A helical phenylalanine, one turn from a glutamate and a glutamine, marked the place where nonpolar surface met polar surface on the target, bacterial ribosomal RNA large subunit methyltransferase H. All structures and binding changes described here were computed, and none was checked by experiment.

Target sequence: MKIKLICIGKTSKSFLKEGEELYLKRISHYCNIEKIEISELKNTKKLSIKEIKQKEGKLILKHINKEDNIILLDESGKEFKSLDFSIYLNKKINLTRKNLSFIIGGSYGFSNEIYRRADEQVSLSKMTFSHQMIRLFFLEQIYRCYTIINGKPYHNE

Starting minibinder, 88 residues: SEDEEYAAELRSIADDSLRRHPDSNMLRVVVNLADVMVIIMERHAGKSMAKRKESLTQLADLFEAQARSLGDEEALAKVRAIKARLAQ

This is the structural model for those sequences.
């Protein structure tokens, strides 16, 4: 199984970037994981929001395969209340043999083409995280799920 | 080092808050991120204090948001004190 985290834009904060790298290294002992940072579009002042979302959507699709299970982390969706996100992730990892692609959209959300392709959508709005922390939070949750699956202690060295 | 002390302090306060709110997955994430932050700072001993303070401030911002959301006034007061020291 391969897990992809597909994001728009690079992680700009140094501790966030280092934290992501540490978790990616830890997760790589359990599965094949890849973080894909799609470069932000240039010169978007002349583009409509719809055009920006469409261009971002086409770039996202280049990084996913037809057979992938696609899960959107949807910033603009309705509230996903009171769910332990690690329980959701544990079920997804255990129940599928397909590769998993988790996608965080840009500032304006997702194109219609991306919504049509996606298999599931998860809203993080009730978590009250800053946009900058969502990537690190997600990677921490993936690592935690794998330590539980494999009966390992959470590694804090 | 001073920044490692701040990271350990944030972890301690977040851990106390998690004990008051044991069902909070967000506080558990904060505690785990604080632990990772200590590890990162140990690996980079002797690095510029300014860049380390930025990273600590971002972790403190996350914790403050969670403490506010939970109505944990003790944690909120303590994290605000740490943020004030980091801003000096």
């Amino acid at each position: 199984m391969k897990i992809k985290l597909i994001c728009i834009g690079k992680t700009s904060k140094s501790f966030l970037k280092e934290g992501e790298e540490l978790y990616l290294k830890r997760i790589s002992h359990y599965c094949n994981i890849e973080k894909i940072e799609i470069s932000e579009l240039k010169n978007t002042k002349k583009l409509s929001i719809k055009e920006i979302k469409q261009k971002e959507g086409k770039l996202i699709l280049k990084h996913i395969n037809k057979e992938d299970n696609i899960i959107l982390l949807d910033e603009s969706g309705k509230e996903f209340k009171s769910l332990d996100f690690s329980i959701y992730l544990n079920k997804k990892i255990n129940l599928t043999r397909k590769n998993l692609s988790f996608i965080i959209g840009g500032s304006y959300g997702f194109s219609n083409e991306i919504y049509r392709r996606a298999d599931e959508q998860v809203s993080l709005s009730k978590m009250t995280f800053s946009h900058q922390m969502i990537r690190l939070f997600f990677l921490e949750q993936i690592y935690r799920c794998y330590t539980i699956i494999n009966g390992k202690p959470y590694h804090n060295e | 080092s001073e920044d490692e002390e701040y990271a350990a302090e944030l972890r301690s306060i977040a851990d106390d808050s998690l004990r008051r709110h044991p069902d909070s997955n967000m506080l558990r994430v904060v505690v785990n991120l604080a632990d990772v932050m200590v590890i990162i700072m140990e690996r980079h001993a002797g690095k510029s204090m300014a860049k380390r303070k930025e990273s600590l401030t971002q972790l403190a911002d996350l914790f403050e948001a969670q403490a506010r959301s939970l109505g944990d006034e003790e944690a909120l007061a303590k994290v605000r004190a740490i943020k004030a020291r980091l801003a000096q």

The first mutation to the binder was V29S, in helix 2, where valine had rested against that phenylalanine, target F137. The mutant ranked far above the starting design in predicted binding and became the parent sequence. Serine kept the contact and hydrogen-bonded to target E140 and R144, while binder N25 also bonded to R144. A small hydroxyl probably suited this polar border better than valine's methyl groups.

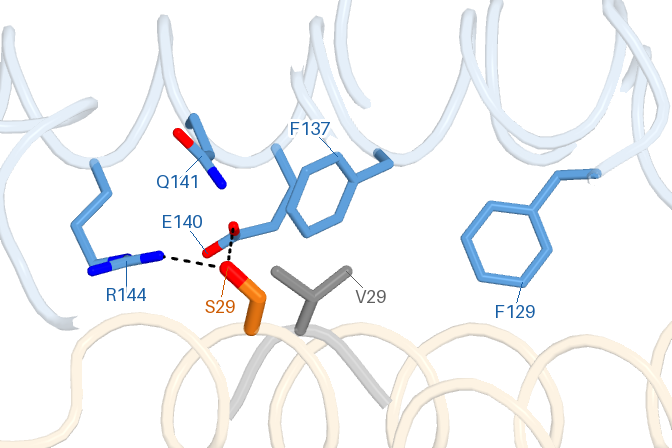
V29S, old side chain in gray and new in orange, with target F137, E140, Q141 and R144 in blue. Only one of the repeated predictions is pictured each time, with dashes for its possible hydrogen bonds; the discussion ignores those that don't recur across predictions.

D23E lengthened a loop aspartate that had no lasting contact with the target. The target was predicted to find this mutant an essentially unchanged partner, and the parent sequence stayed. E23 made a backbone-to-backbone hydrogen bond with target S82, an interaction that needs no particular side chain.

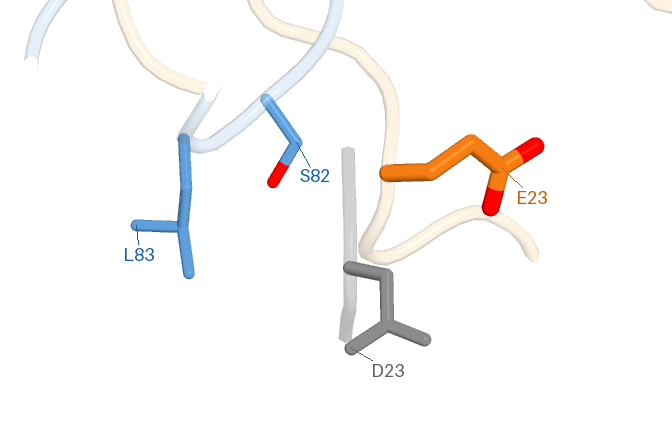
D23E beside target S82 and L83.

M37G removed a helix 2 side chain that had touched target F15 and M133. The modelled hold on the target was stronger, and the mutation was carried forward. Glycine only grazed F15, but binder M26 now reached target L124 and binder V30 reached target F137, while some contacts around target K13 and F15 disappeared. Glycine usually destabilizes a helix, so losing the bulk may have compensated by letting the binder settle differently.

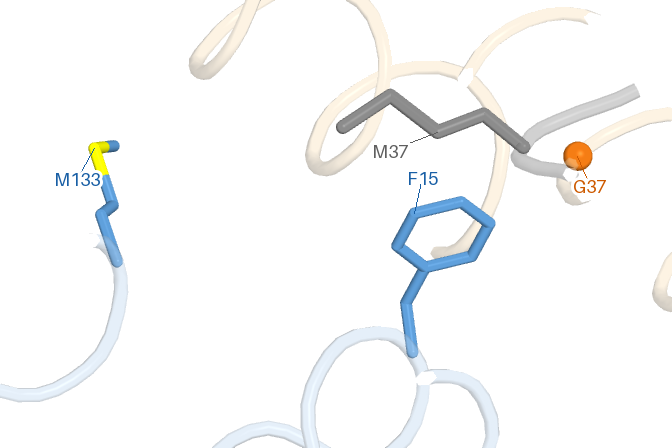
M37G beside target F15 and M133.

D35L replaced a helix 2 aspartate that had just brushed target H155. As a predicted binder, the mutant ranked far below the parent sequence and was dropped. Leucine lay against target N156, and binder I39 gained contact with target E157. These contacts did not explain the loss, though leucine may have been poorly suited to such polar surroundings.

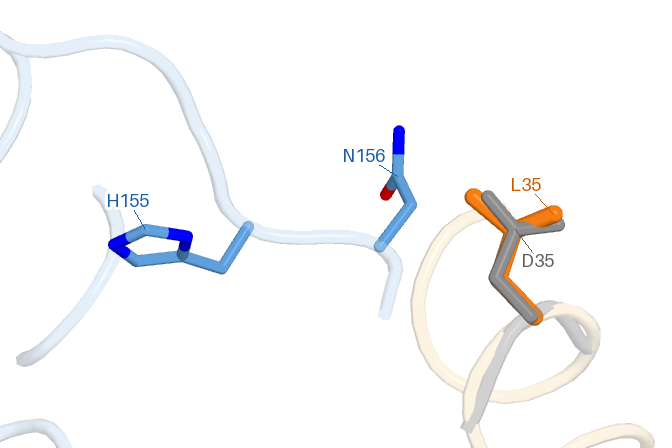
D35L near target H155 and N156.

I40W enlarged a helix 2 residue seated against target F15 and E18. The target was expected to find this a much looser partner. Tryptophan kept both contacts and hydrogen-bonded to E18, but binder L62 lost target L16 and M133, and binder K51 lost its bond to target S14. The large ring probably disturbed the fit of neighboring helix 3.

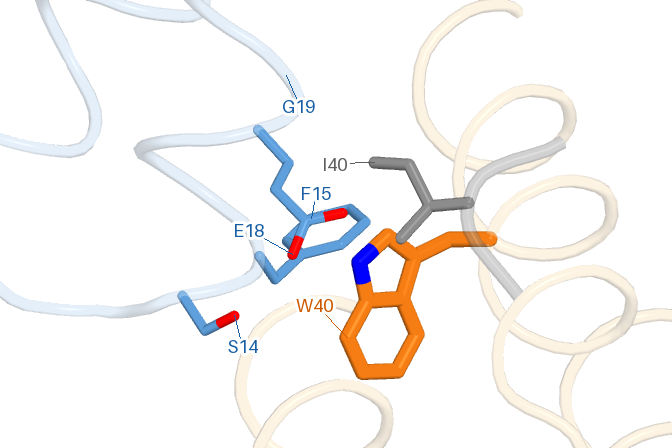
I40W with target S14, F15, E18 and G19.

M26Y changed the helix 2 methionine lying among target L124, F129 and F137. In this mutant the computed hold was far weaker. Tyrosine touched target S125 and F137 but lost L124 and F129, and binder Q58 lost its bond to the target F15 backbone. A rigid ring apparently could not follow the surface as flexible methionine had.

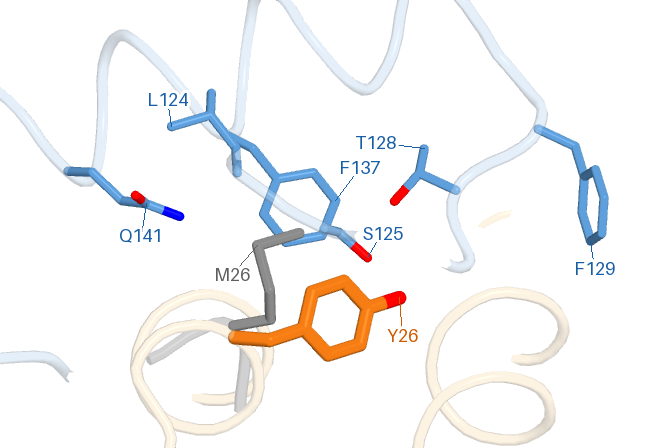
M26Y among target L124, S125, F129 and F137.

S69V altered a helix 3 serine that had touched target F129. The prediction placed the mutant below the parent sequence. Valine kept F129 and added target M127, while binder A65 lost target M133. The branched side chain may have shifted this end of the helix.

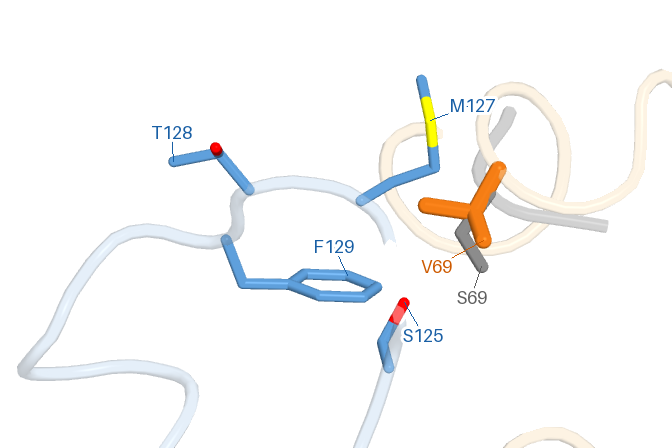
S69V near target M127, T128 and F129.

S29A removed the hydroxyl from the serine that sat on target F137 and by now hydrogen-bonded to target E140, Q141 and R144. The modelled result was a looser partner for the target, so serine stayed. Alanine touched F137 and E140 but made none of those bonds. Together with the valine result, this suggested that the hydroxyl mattered beyond small size alone.

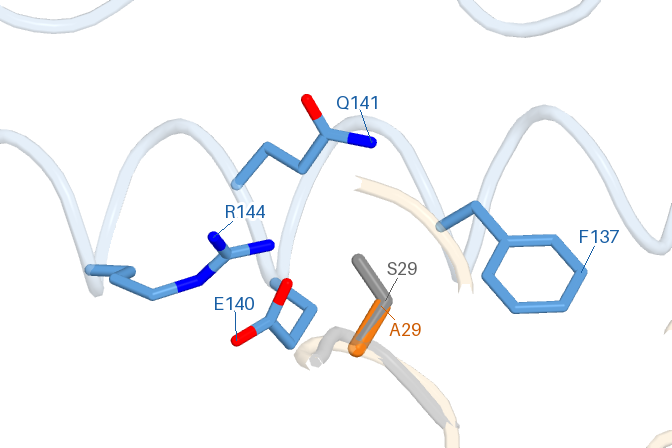
S29A facing target F137, E140, Q141 and R144.

R28M replaced a helix 2 arginine in marginal contact with target S82, E140 and R144. The predicted hold was about the same, and the mutation was not kept. Methionine leaned on target R144, while binder Q66 lost target F129. Removing a positive charge near the target's arginine seemed to offer no net benefit.

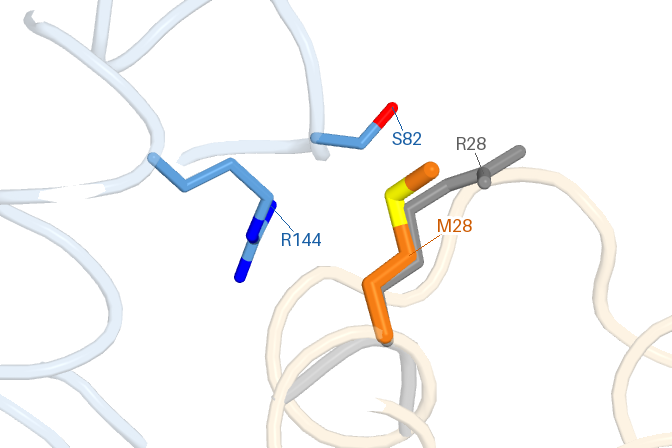
R28M beside target S82 and R144.

L33Y put a ring in place of the helix 2 leucine nestled against target Y23, L136, F137 and E140. This mutant ranked below the parent sequence in computed binding. Tyrosine reached target F15 and G19 and hydrogen-bonded to the F15 backbone, but gave up F137 and E140. The new bond probably did not repay the lost central packing.

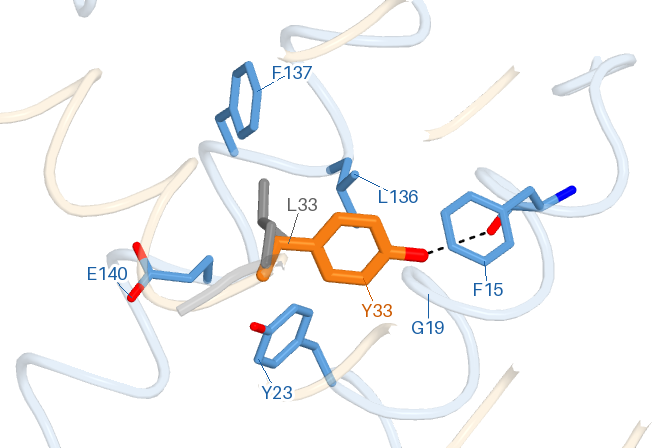
L33Y among target F15, G19, Y23, L136, F137 and E140.

V30L extended a helix 2 valine that touched target F137. The target was predicted to find the mutant a tighter partner, and it became the parent sequence. Leucine stayed on F137, while binder I39 and M41 picked up target E157 and F15, respectively. Leucine's longer reach and greater preference for helices may both have helped.

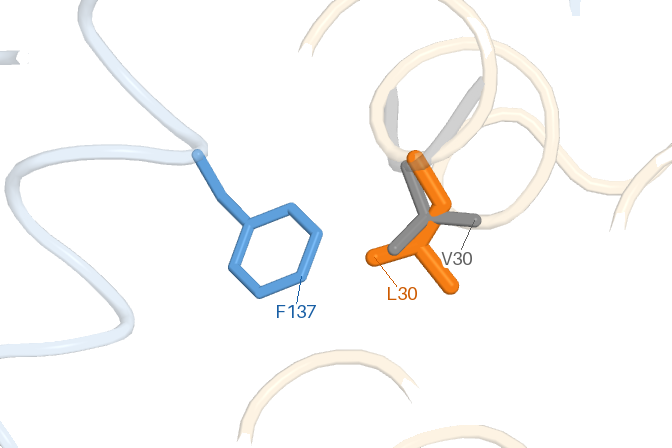
V30L beside target F137.

Q58Y replaced a helix 3 glutamine that lay against target K13 and F15 and hydrogen-bonded to the F15 backbone. The mutant's modelled hold was much weaker. Tyrosine added contacts with target L16 and M133 but lost the hydrogen bond, and binder L62 came away from L16. The ring likely sacrificed a polar anchor while crowding its neighbor.

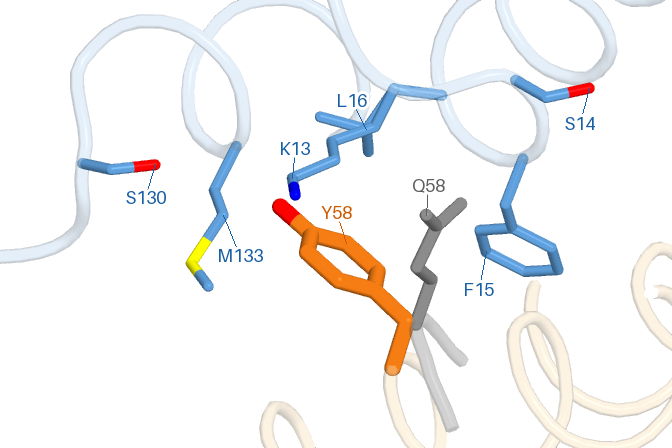
Q58Y with target K13, F15, L16 and M133.

N25F changed a helix 2 asparagine that touched target S82 and hydrogen-bonded to target Q141 and R144. With it, the binder was predicted to rank below the parent sequence. Phenylalanine spread across target F80, K81, S82, L124 and Q141 without those bonds. As at binder position 29, nonpolar contact seemed a poor substitute for hydrogen bonding.

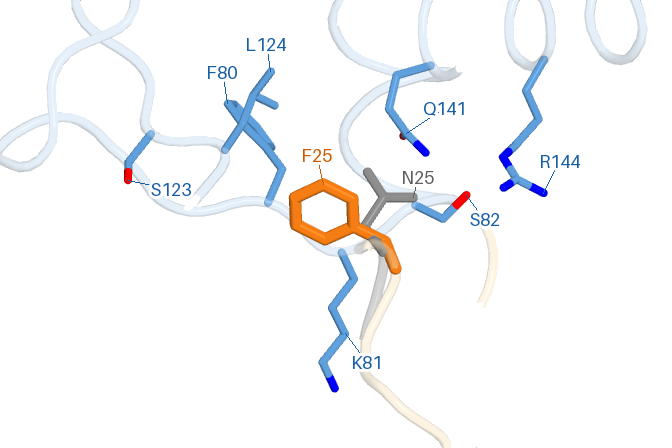
N25F among target F80, K81, S82, L124, Q141 and R144.

D23Q neutralized the loop aspartate, which by this stage had a salt bridge to target K81 and a backbone bond to target S82. The target was expected to find this much the same partner, and aspartate was retained. Glutamine hydrogen-bonded to K81 and preserved the backbone bond. As with D23E, the exact polar side chain appeared to matter little.

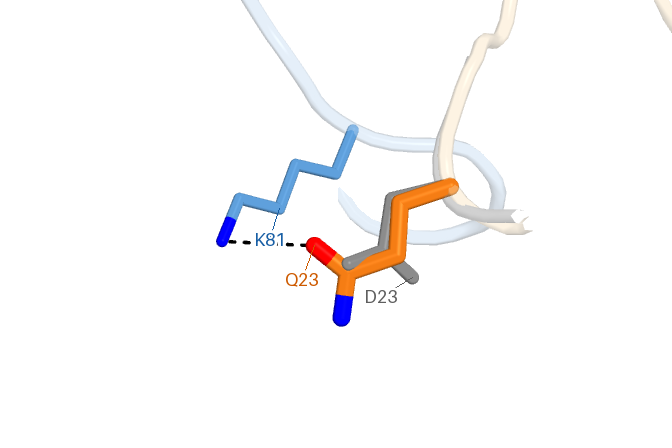
D23Q beside target K81.

I40R introduced a charge where isoleucine had rested on target F15 and E18. The computed hold was far weaker. Arginine formed no salt bridge with E18 and merely skimmed target N156, while binder M41 lost F15 and binder H44 lost its bond to E18. Taken with I40W, this pointed to a need for a compact nonpolar side chain.

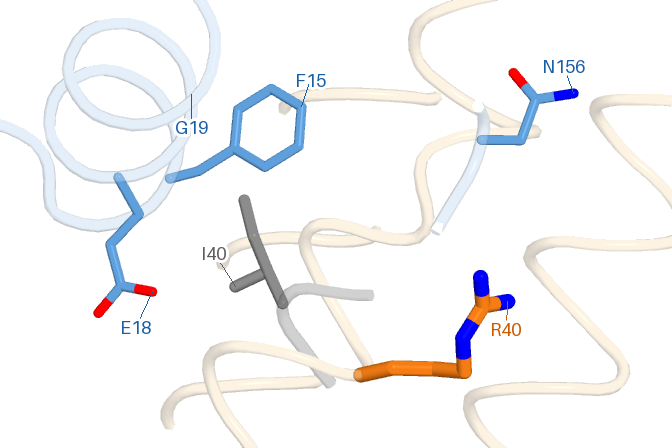
I40R with target F15, E18, G19 and N156.

I39T made a helix 2 residue adjoining target E157 smaller and more polar. The mutant ranked alongside the parent sequence in predicted binding and was not adopted. Threonine kept the contact, and binder D35 met target N156. This peripheral position seemed to tolerate either branched side chain.

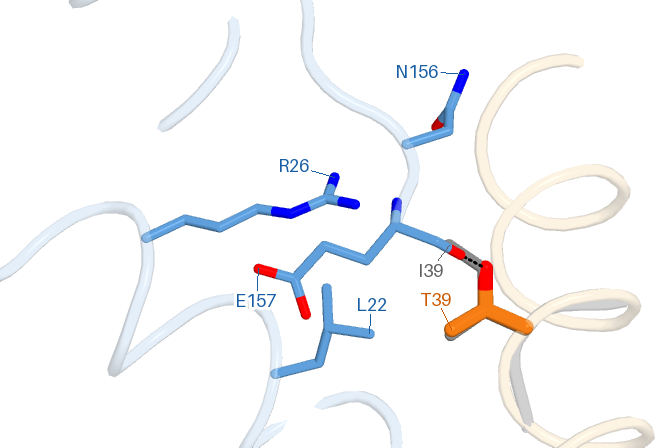
I39T near target L22, R26, N156 and E157.

The best design combined V29S, M37G and V30L. It ranked far above the start in predicted binding, and its interface was modelled with confidence.

Final sequence: SEDEEYAAELRSIADDSLRRHPDSNMLRSLVNLADVGVIIMERHAGKSMAKRKESLTQLADLFEAQARSLGDEEALAKVRAIKARLAQ

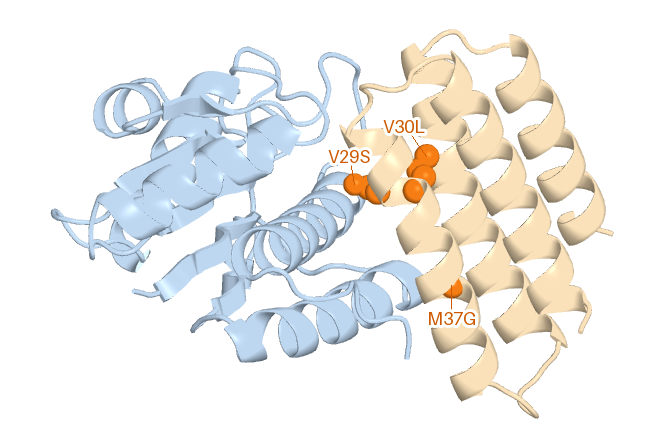
The final complex, with the target in pale blue, the binder in pale orange and the side chains changed from the start as orange spheres.

Overall, the predictions favored a binder whose helix 2 surrounded target F137 with aliphatic side chains: methionine at 26 and leucines at 30 and 33. Beside these they favored small hydrogen-bonding residues, N25 and S29, facing the polar patch of target E140, Q141 and R144. Around target F15 they preferred glycine over methionine at binder position 37, isoleucine at 40, and a glutamine at 58 that could bond to the target backbone. Binder L62 added nonpolar packing from helix 3, although it was never mutated.

Binder positions 23, 28 and 39 tolerated the substitutions tried. The predictions disfavored the aromatic replacements at 25, 26, 33, 40 and 58, arginine at 40, and nonpolar residues in place of S29, D35 or S69. Several of those mutants gained contacts and still ranked lower, so touching more of this target was no guarantee of better predicted binding.